The target is a PemK/MazF family toxin from a type II toxin-antitoxin system of Holdemania. Its site combines a largely helical face with neighboring strands and loops, and presents nonpolar, polar and charged side chains. The binder is a helical miniprotein of 66 residues.

Target sequence: MKNNLMLERPALNLSPIYSEDPSLKEQWGAYLSLKEEEFSALSVRQAHCHLVSEANWLNRKDARSCVQLGVKAKIGDICYIDFGQAYLNEAGFQHFGVILSFCNGKAFVVPMTSNPATYKMAYDPVECPNGRRHLMRIGLIEGMKKESVLFLNDCKYINTARIIDVKATIPENSALFRHIVNRVKECLML

Starting binder: KIDFKKMNIFELVSYINRLWIENGFGDDIFDDSSSSSSSSSMSEDELEELREALSELHKKLAALFR

Modelled complex:
Amino acid sequence: MKNNLMLERPALNLSPIYSEDPSLKEQWGAYLSLKEEEFSALSVRQAHCHLVSEANWLNRKDARSCVQLGVKAKIGDICYIDFGQAYLNEAGFQHFGVILSFCNGKAFVVPMTSNPATYKMAYDPVECPNGRRHLMRIGLIEGMKKESVLFLNDCKYINTARIIDVKATIPENSALFRHIVNRVKECLML
Amino acid sequence: KIDFKKMNIFELVSYINRLWIENGFGDDIFDDSSSSSSSSSMSEDELEELREALSELHKKLAALFR
């Protein structure tokens, strides 16, 4: 099999397609078995988040922006976003987030939650002065069902193709929007 | 009645995403076990349709990567 050295070198770019390597192709079944084993330890909810996120990725990964996918988003919009796979203490999979700015086709977003326990821990100068400073209560926004908290320390640039739809908006010219930006700057030590 | 077997992956995930957005899935990291919150926002028919759509999505994804 290794006797055809010239056949192993025709692709001078040195980046062969995975499916064309017989040794890697044969390991695909083993990979799928290990993935199934990992999924068996997940809750049904967690497994569904993974499956939907993979489908979102397959459908969206090659789009330059959400506009190609029929989604119009602007600064201040609260969007439903597929953040994809995440590590511990990162917002992962499907969550709402607030767009703070755009830069060269990417959106800078802040993940948000309506989790009551997280809301109780969030800093507030009056109601929770000893609360967690990286969490910001933003109250009940028109169009949302529950009071929300921002994860100021989990903001990031995303390709807007991750934005599935727009749910509500915090007007860019509002005092709340300005306050959110200021609190993000504080987390960045700016 | 919706026949999810006739839907492709794009159609299935679009259906699931719409239901999830309408019902606030992912607006809460942990589901509050309070009986009045998430279960009252989605009918039994919607829950069953969602379950069927997710099952069919799983089958199609598995077939795609096989």

All structures and outcomes here are computed rather than measured, with the effect of each substitution inferred from how a predicted interface is rated.

At the start, the binder's first and third helices lie against the target's helical face, around Leu51, Val52 and Ala55. The loop after the binder's first helix runs past the target's Tyr80, His95 and Ser114. Each round modifies the best design so far, called the reference, and is compared with it.

In round 1, D28F ranks far worse than the starting design. The binder's loop residue Asp28 rests against the target's Asn115 and hydrogen-bonds to it. Phenylalanine is bulkier and its side chain cannot make that bond, which may matter, but the variant cannot be placed reliably enough to tell.

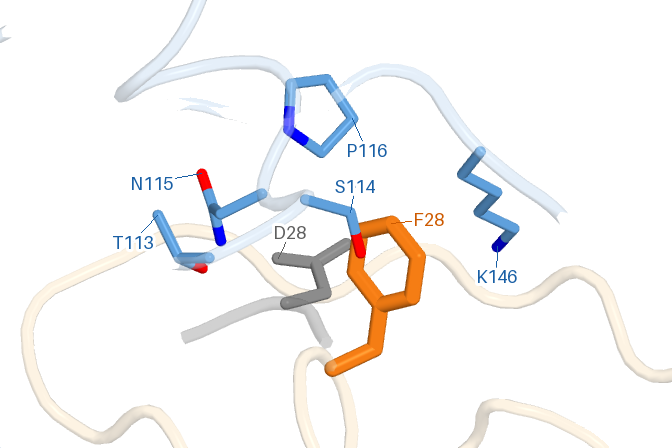
The D28F site near target Ser114, Asn115 and Pro116, with the old side chain gray, the new one orange and target residues blue. These views use one predicted model apiece and draw its polar contacts as dashes; only those that persist from model to model count as bonds in the text.

Round 2 tests R66Y, which is computed to be unfavorable. The binder's terminal Arg66 only grazes the target's Trp28 and Leu32, whereas tyrosine settles against Leu32. An aromatic ring beside leucine looks reasonable, and the contacts do not explain the decline.

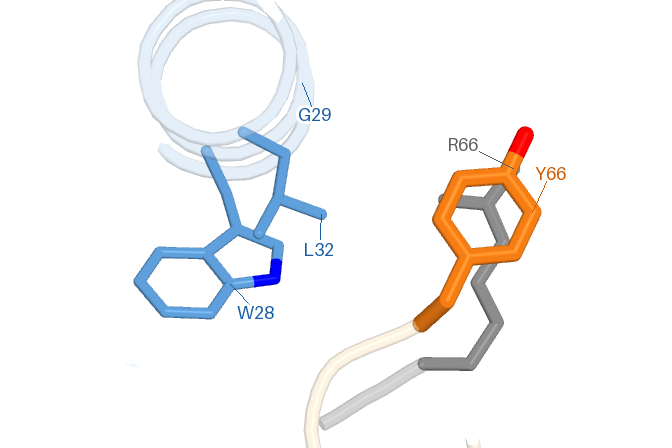
R66Y beside target Trp28, Gly29 and Leu32.

The round 3 variant, F10V/D28S/I29V/R66K, scores below the reference. In the binder, Val10 keeps the contact with target Asn59, but Ser28 gives up the hydrogen bond to Asn115. Val29 trades the target's His95 and Phe151 for Phe93, and Lys66 finds no lasting partner. The disturbed loop is a plausible cause, although no substitution is isolated.

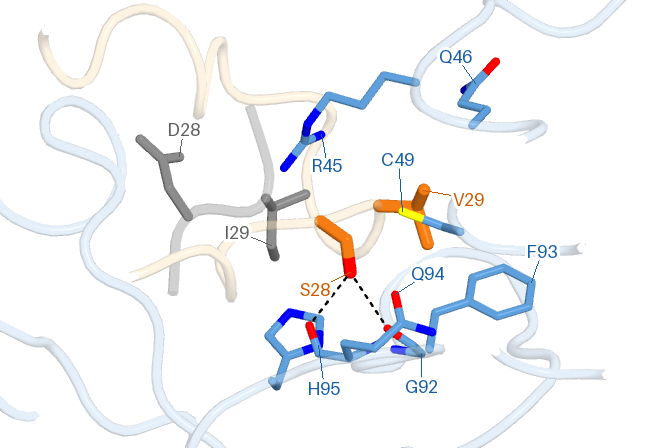
I29V and D28S near target Arg45, Phe93 and His95, with the old binder laid onto the new pose.

W20Y, in round 4, ranks worse. From the binder's first helix, Trp20 spans the target's His48, Val52, Tyr80 and Gln94. Tyrosine reaches only Val52 and Tyr80, and the binder's loop loses contacts with target Cys49 and His95. A single ring appears too small to bridge the target's helix and strands as the indole does.

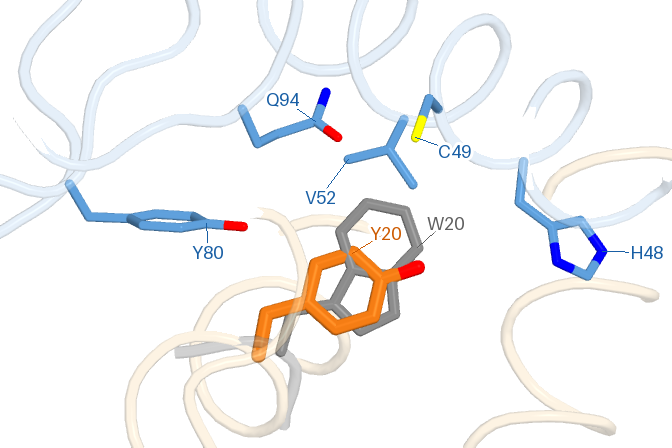
W20Y among target His48, Val52, Tyr80 and Gln94.

Round 5 brings W20A, which also scores below the reference. Alanine touches only the target's Tyr80, while the binder's Phe25 comes away from target Arg45 and Cys49. Both replacements suggest that tryptophan fills this space and helps seat the adjoining loop.

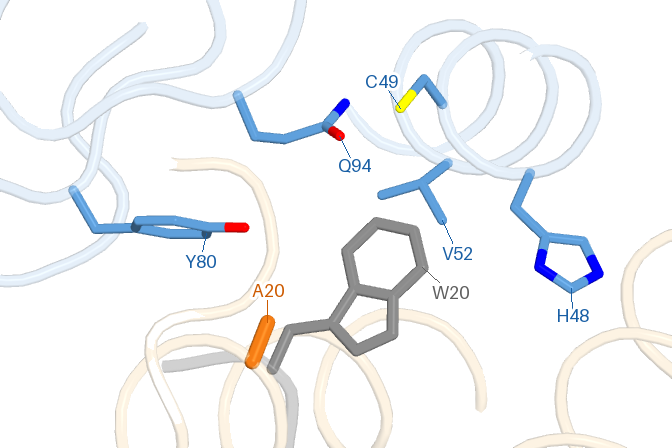
W20A among target His48, Val52, Tyr80 and Gln94.

In round 6, V13L is computed to be unfavorable. The binder's Val13, in the first helix, sits over target Val52 and Ala55. Leucine shifts to Ala55 and Asn56, and the binder's Ile9 loses its own contact with Ala55. The longer side chain probably fits less well between the helices, despite a new salt bridge elsewhere from binder Asp28 to target Arg45.

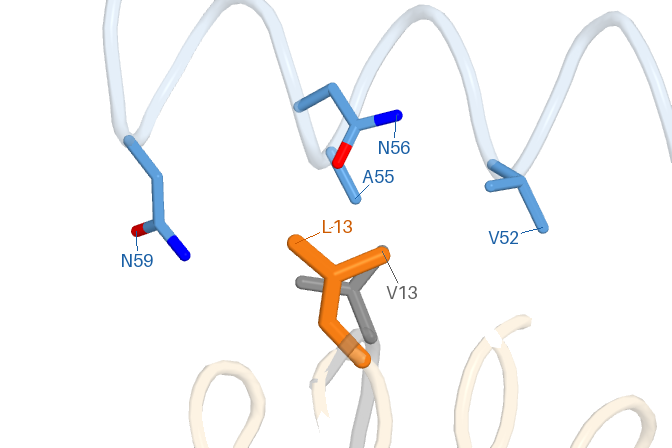
V13L facing target Val52, Ala55 and Asn56.

With G24E in round 7, the design ranks better and becomes the reference. The binder's loop residue Gly24 merely brushes target Phe96. Glutamate lies along the target's Phe96, Met144, Lys145, Lys146 and Lys167, accepts hydrogen bonds from the backbone of Lys145 and Lys146, and forms a salt bridge with Lys167. Backbone amides with lysines nearby make a natural site for a carboxylate, which likely explains the gain.

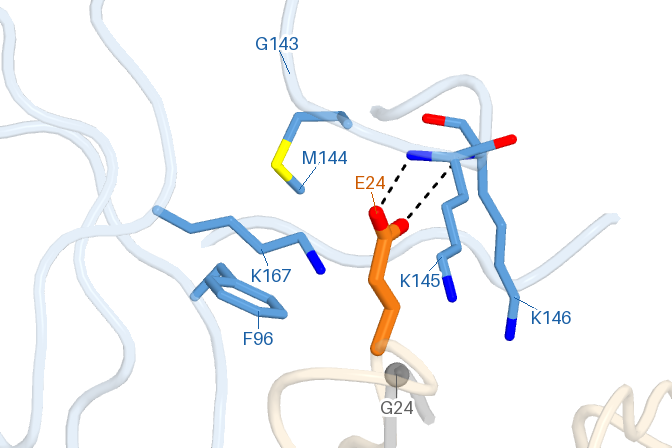
G24E beside target Phe96, Met144, Lys145, Lys146 and Lys167.

Round 8, S36F/S39N/L57K, scores far below the new reference. The binder's Ser36 and Ser39, in the second helix, hardly engage the target, whereas Leu57 in the third helix covers target Leu51, Val52 and Ala55. A charge on that nonpolar patch could be costly, but the variant's placement is uncertain and the effects cannot be separated.

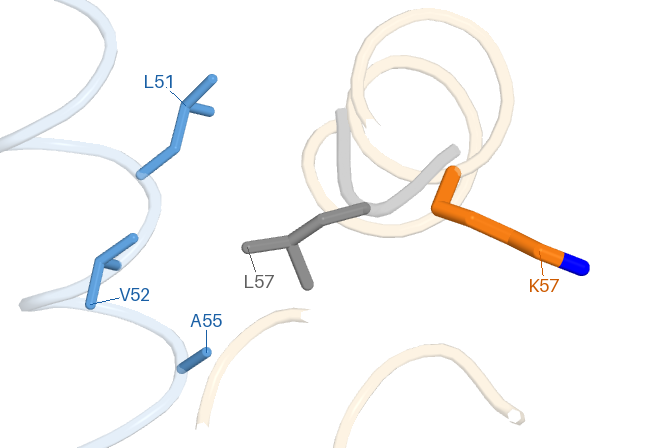
L57K against target Leu51, Val52 and Ala55, with the variant laid onto the earlier design's pose.

The combination in round 9, G26E/S33D/F65Y, is computed to be favorable and is carried forward. Where the binder's Gly26 made only glancing contact, glutamate lies against target His95 and Thr113 and hydrogen-bonds to Thr113 and the backbone of Ser114. At the end of the binder's third helix, Tyr65 adds a hydrogen bond to target Glu54, though it loses phenylalanine's contact with Leu58. Binder Asp33 stays peripheral. The new polar pairings at either position could account for the improvement.

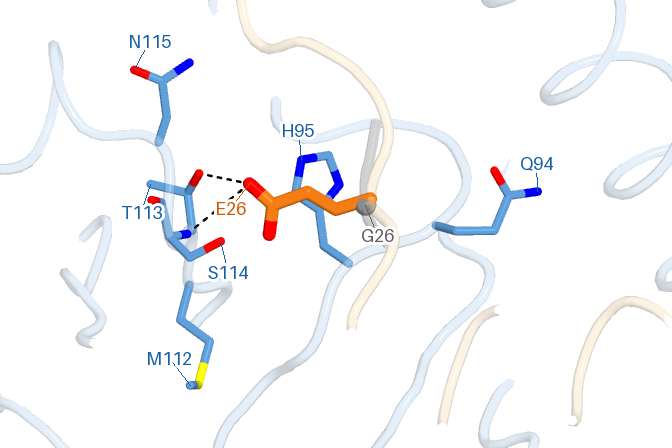
G26E near target His95, Thr113 and Ser114.

In round 10, D27F/I29P/S39F/E56Q scores above the reference and replaces it. The binder's Asp27 by now lies against target Cys49 and Phe93, surroundings that should suit a ring better than a charge. Phe27 keeps those contacts and the backbone pairing with target Gln94, and also leans on Gln46 and His95. Binder Pro29 leaves target Phe151 and makes a backbone hydrogen bond to Gln46, as does binder Asp28, which gives up its salt bridge with Arg45. The binder's Phe39 and Gln56 make no persistent contact, so the reshaped loop is the likeliest source of the gain.

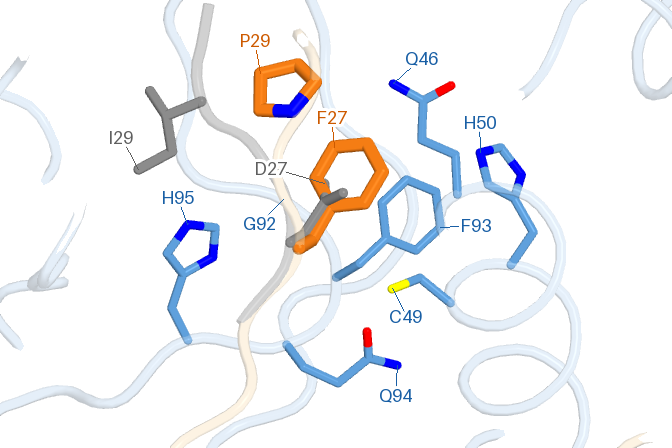
D27F and I29P near target Gln46, Cys49, Phe93, Gln94 and His95.

F10L/R51Y/L64H, in round 11, ranks about level with the reference, which is retained. The binder's Leu10 meets target Asn59 just as phenylalanine does. In its third helix, Tyr51 gains contact with target His48 and His64 with target Leu58, while Tyr65 loses target Trp28. These changes bring no net benefit.

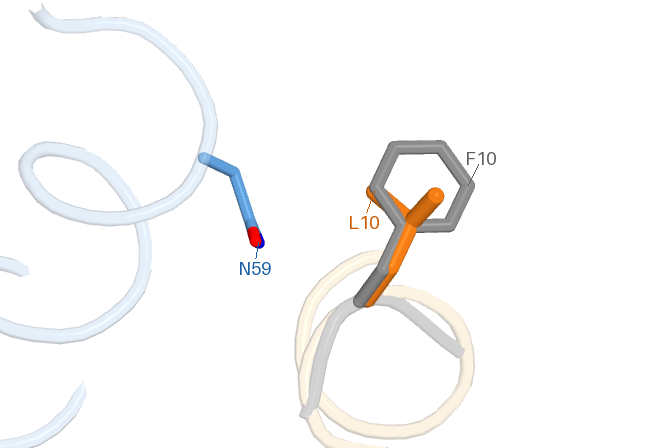
F10L beside target Asn59.

Round 12 introduces V13I/E26A/S38T/L54N, and the set is computed to be unfavorable. The binder's Ala26 still touches target His95 but cannot hydrogen-bond to Thr113 or Ser114 as glutamate does, and Thr38 loses serine's bond to target Lys146. Binder Ile13 keeps target Val52 and Ala55, and Asn54 keeps His48. The missing hydrogen bonds offer an explanation, though the binder's Ile9 and Phe10 also lose contact.

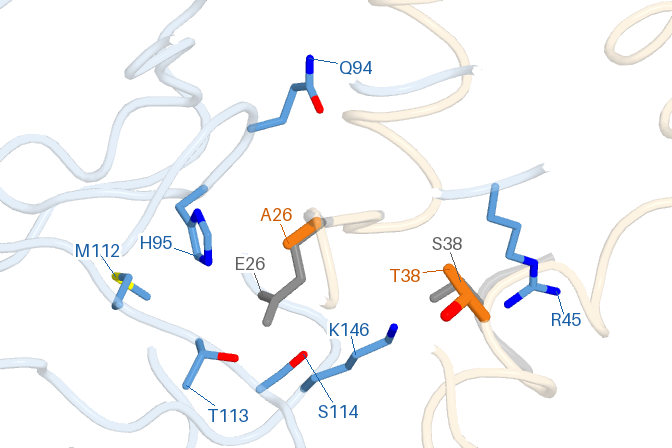
E26A and S38T near target His95, Thr113, Ser114 and Lys146.

The round 13 variant, N17S/E24L/F25Q/S34D, ranks far worse. The binder's Leu24 stays beside the target's lysine-bearing loop but can form neither glutamate's hydrogen bonds nor its salt bridge. Binder Ser17 loses asparagine's bond to target Asn56, Gln25 exchanges ring contacts with Arg45 and Cys49 for a hydrogen bond to Arg45, and Asp34 leaves Pro116. The binder's first helix also loses touch with target Val52 and Ala55, so the cost is probably shared.

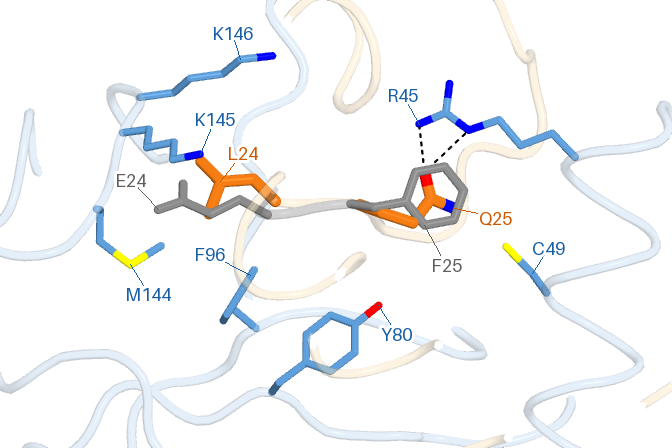
E24L and F25Q near target Arg45, Cys49, Phe96, Lys145 and Lys146.

In round 14, E24K/S38A/L57F scores far below the reference. Lysine at binder position 24 would bring a positive charge toward target Lys145, Lys146 and Lys167. Ala38 removes the hydroxyl that bonds to Lys146, and Phe57 adds bulk over target Val52 and Ala55. Charge repulsion is a reasonable guess, but the prediction yields no dependable arrangement in which to check it.

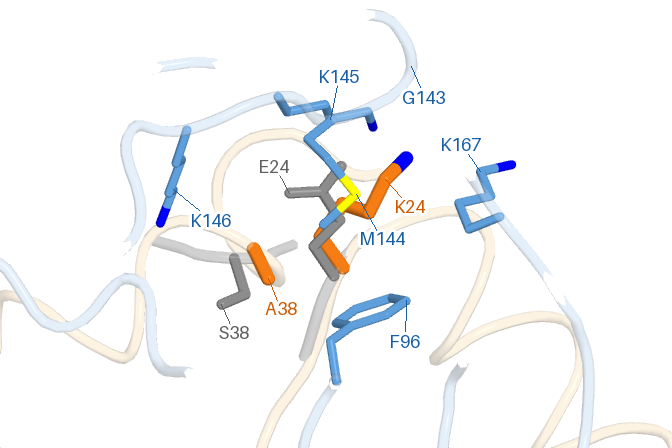
E24K and S38A near target Lys145, Lys146 and Lys167.

Round 15, W20A/E24D/F25V/S40G, ranks worse. The binder's Asp24 preserves the hydrogen bonds to the target backbone and the salt bridge with Lys167, losing only Phe96. Binder Ala20 again touches just target Tyr80, Val25 no longer covers Arg45 or Cys49, and position 40 remains out of contact. Since W20A is unfavorable alone, the lost aromatic surface is a likelier cause than the shorter acid.

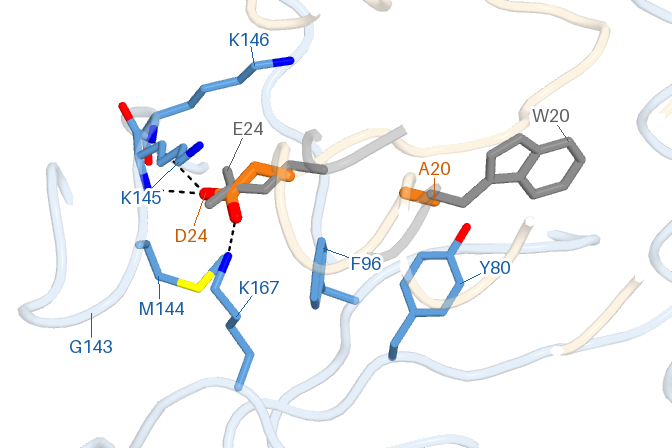
E24D and W20A near target Tyr80, Phe96, Lys145, Lys146 and Lys167.

The best design overall comes from round 10 and carries G24E/G26E/D27F/I29P/S33D/S39F/E56Q/F65Y. It ranks far better than the start, and its interface is predicted with confidence.

Final binder: KIDFKKMNIFELVSYINRLWIENEFEFDPFDDDSSSSSFSSMSEDELEELREALSQLHKKLAALYR

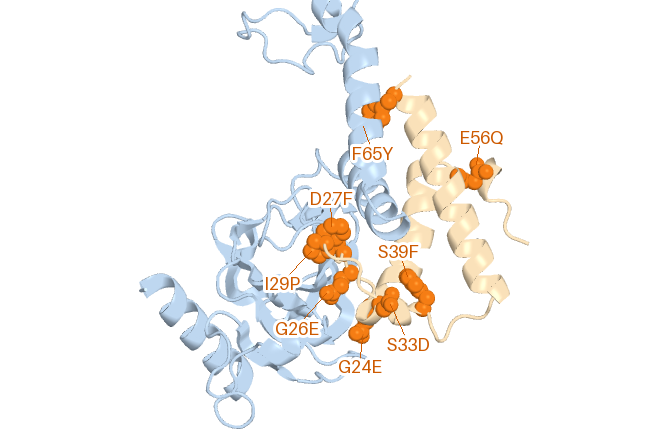
The final complex, with the target pale blue, the binder pale orange and the side chains that differ from the start as orange spheres.

For this target, the predictions favor nonpolar cover on the helical face, joined to a loop that supplies both acids and aromatic rings. The best-supported binder choices, each tested alone, are tryptophan at 20 to span target His48, Val52, Tyr80 and Gln94, compact valine at 13 over Val52 and Ala55, and glutamate at 24 for Lys167 and the backbone of Lys145 and Lys146.

Evidence from combined substitutions supports binder Glu26 at target Thr113 and Ser114, Phe25 and Phe27 around Cys49, and Leu57 on the nonpolar patch. The binder's Asn17, Pro29, Ser38 and Tyr65 add modelled hydrogen bonds whose separate worth is unknown.

The predictions argue against a smaller residue at binder position 20, leucine at 13, phenylalanine at 28 and tyrosine at 66. More tentatively, they discourage a nonpolar or positive side chain at 24 and a charged or bulkier one at 57. An added contact is not enough in itself: the favored designs match side chains to the local chemistry while keeping the central helical contacts in place.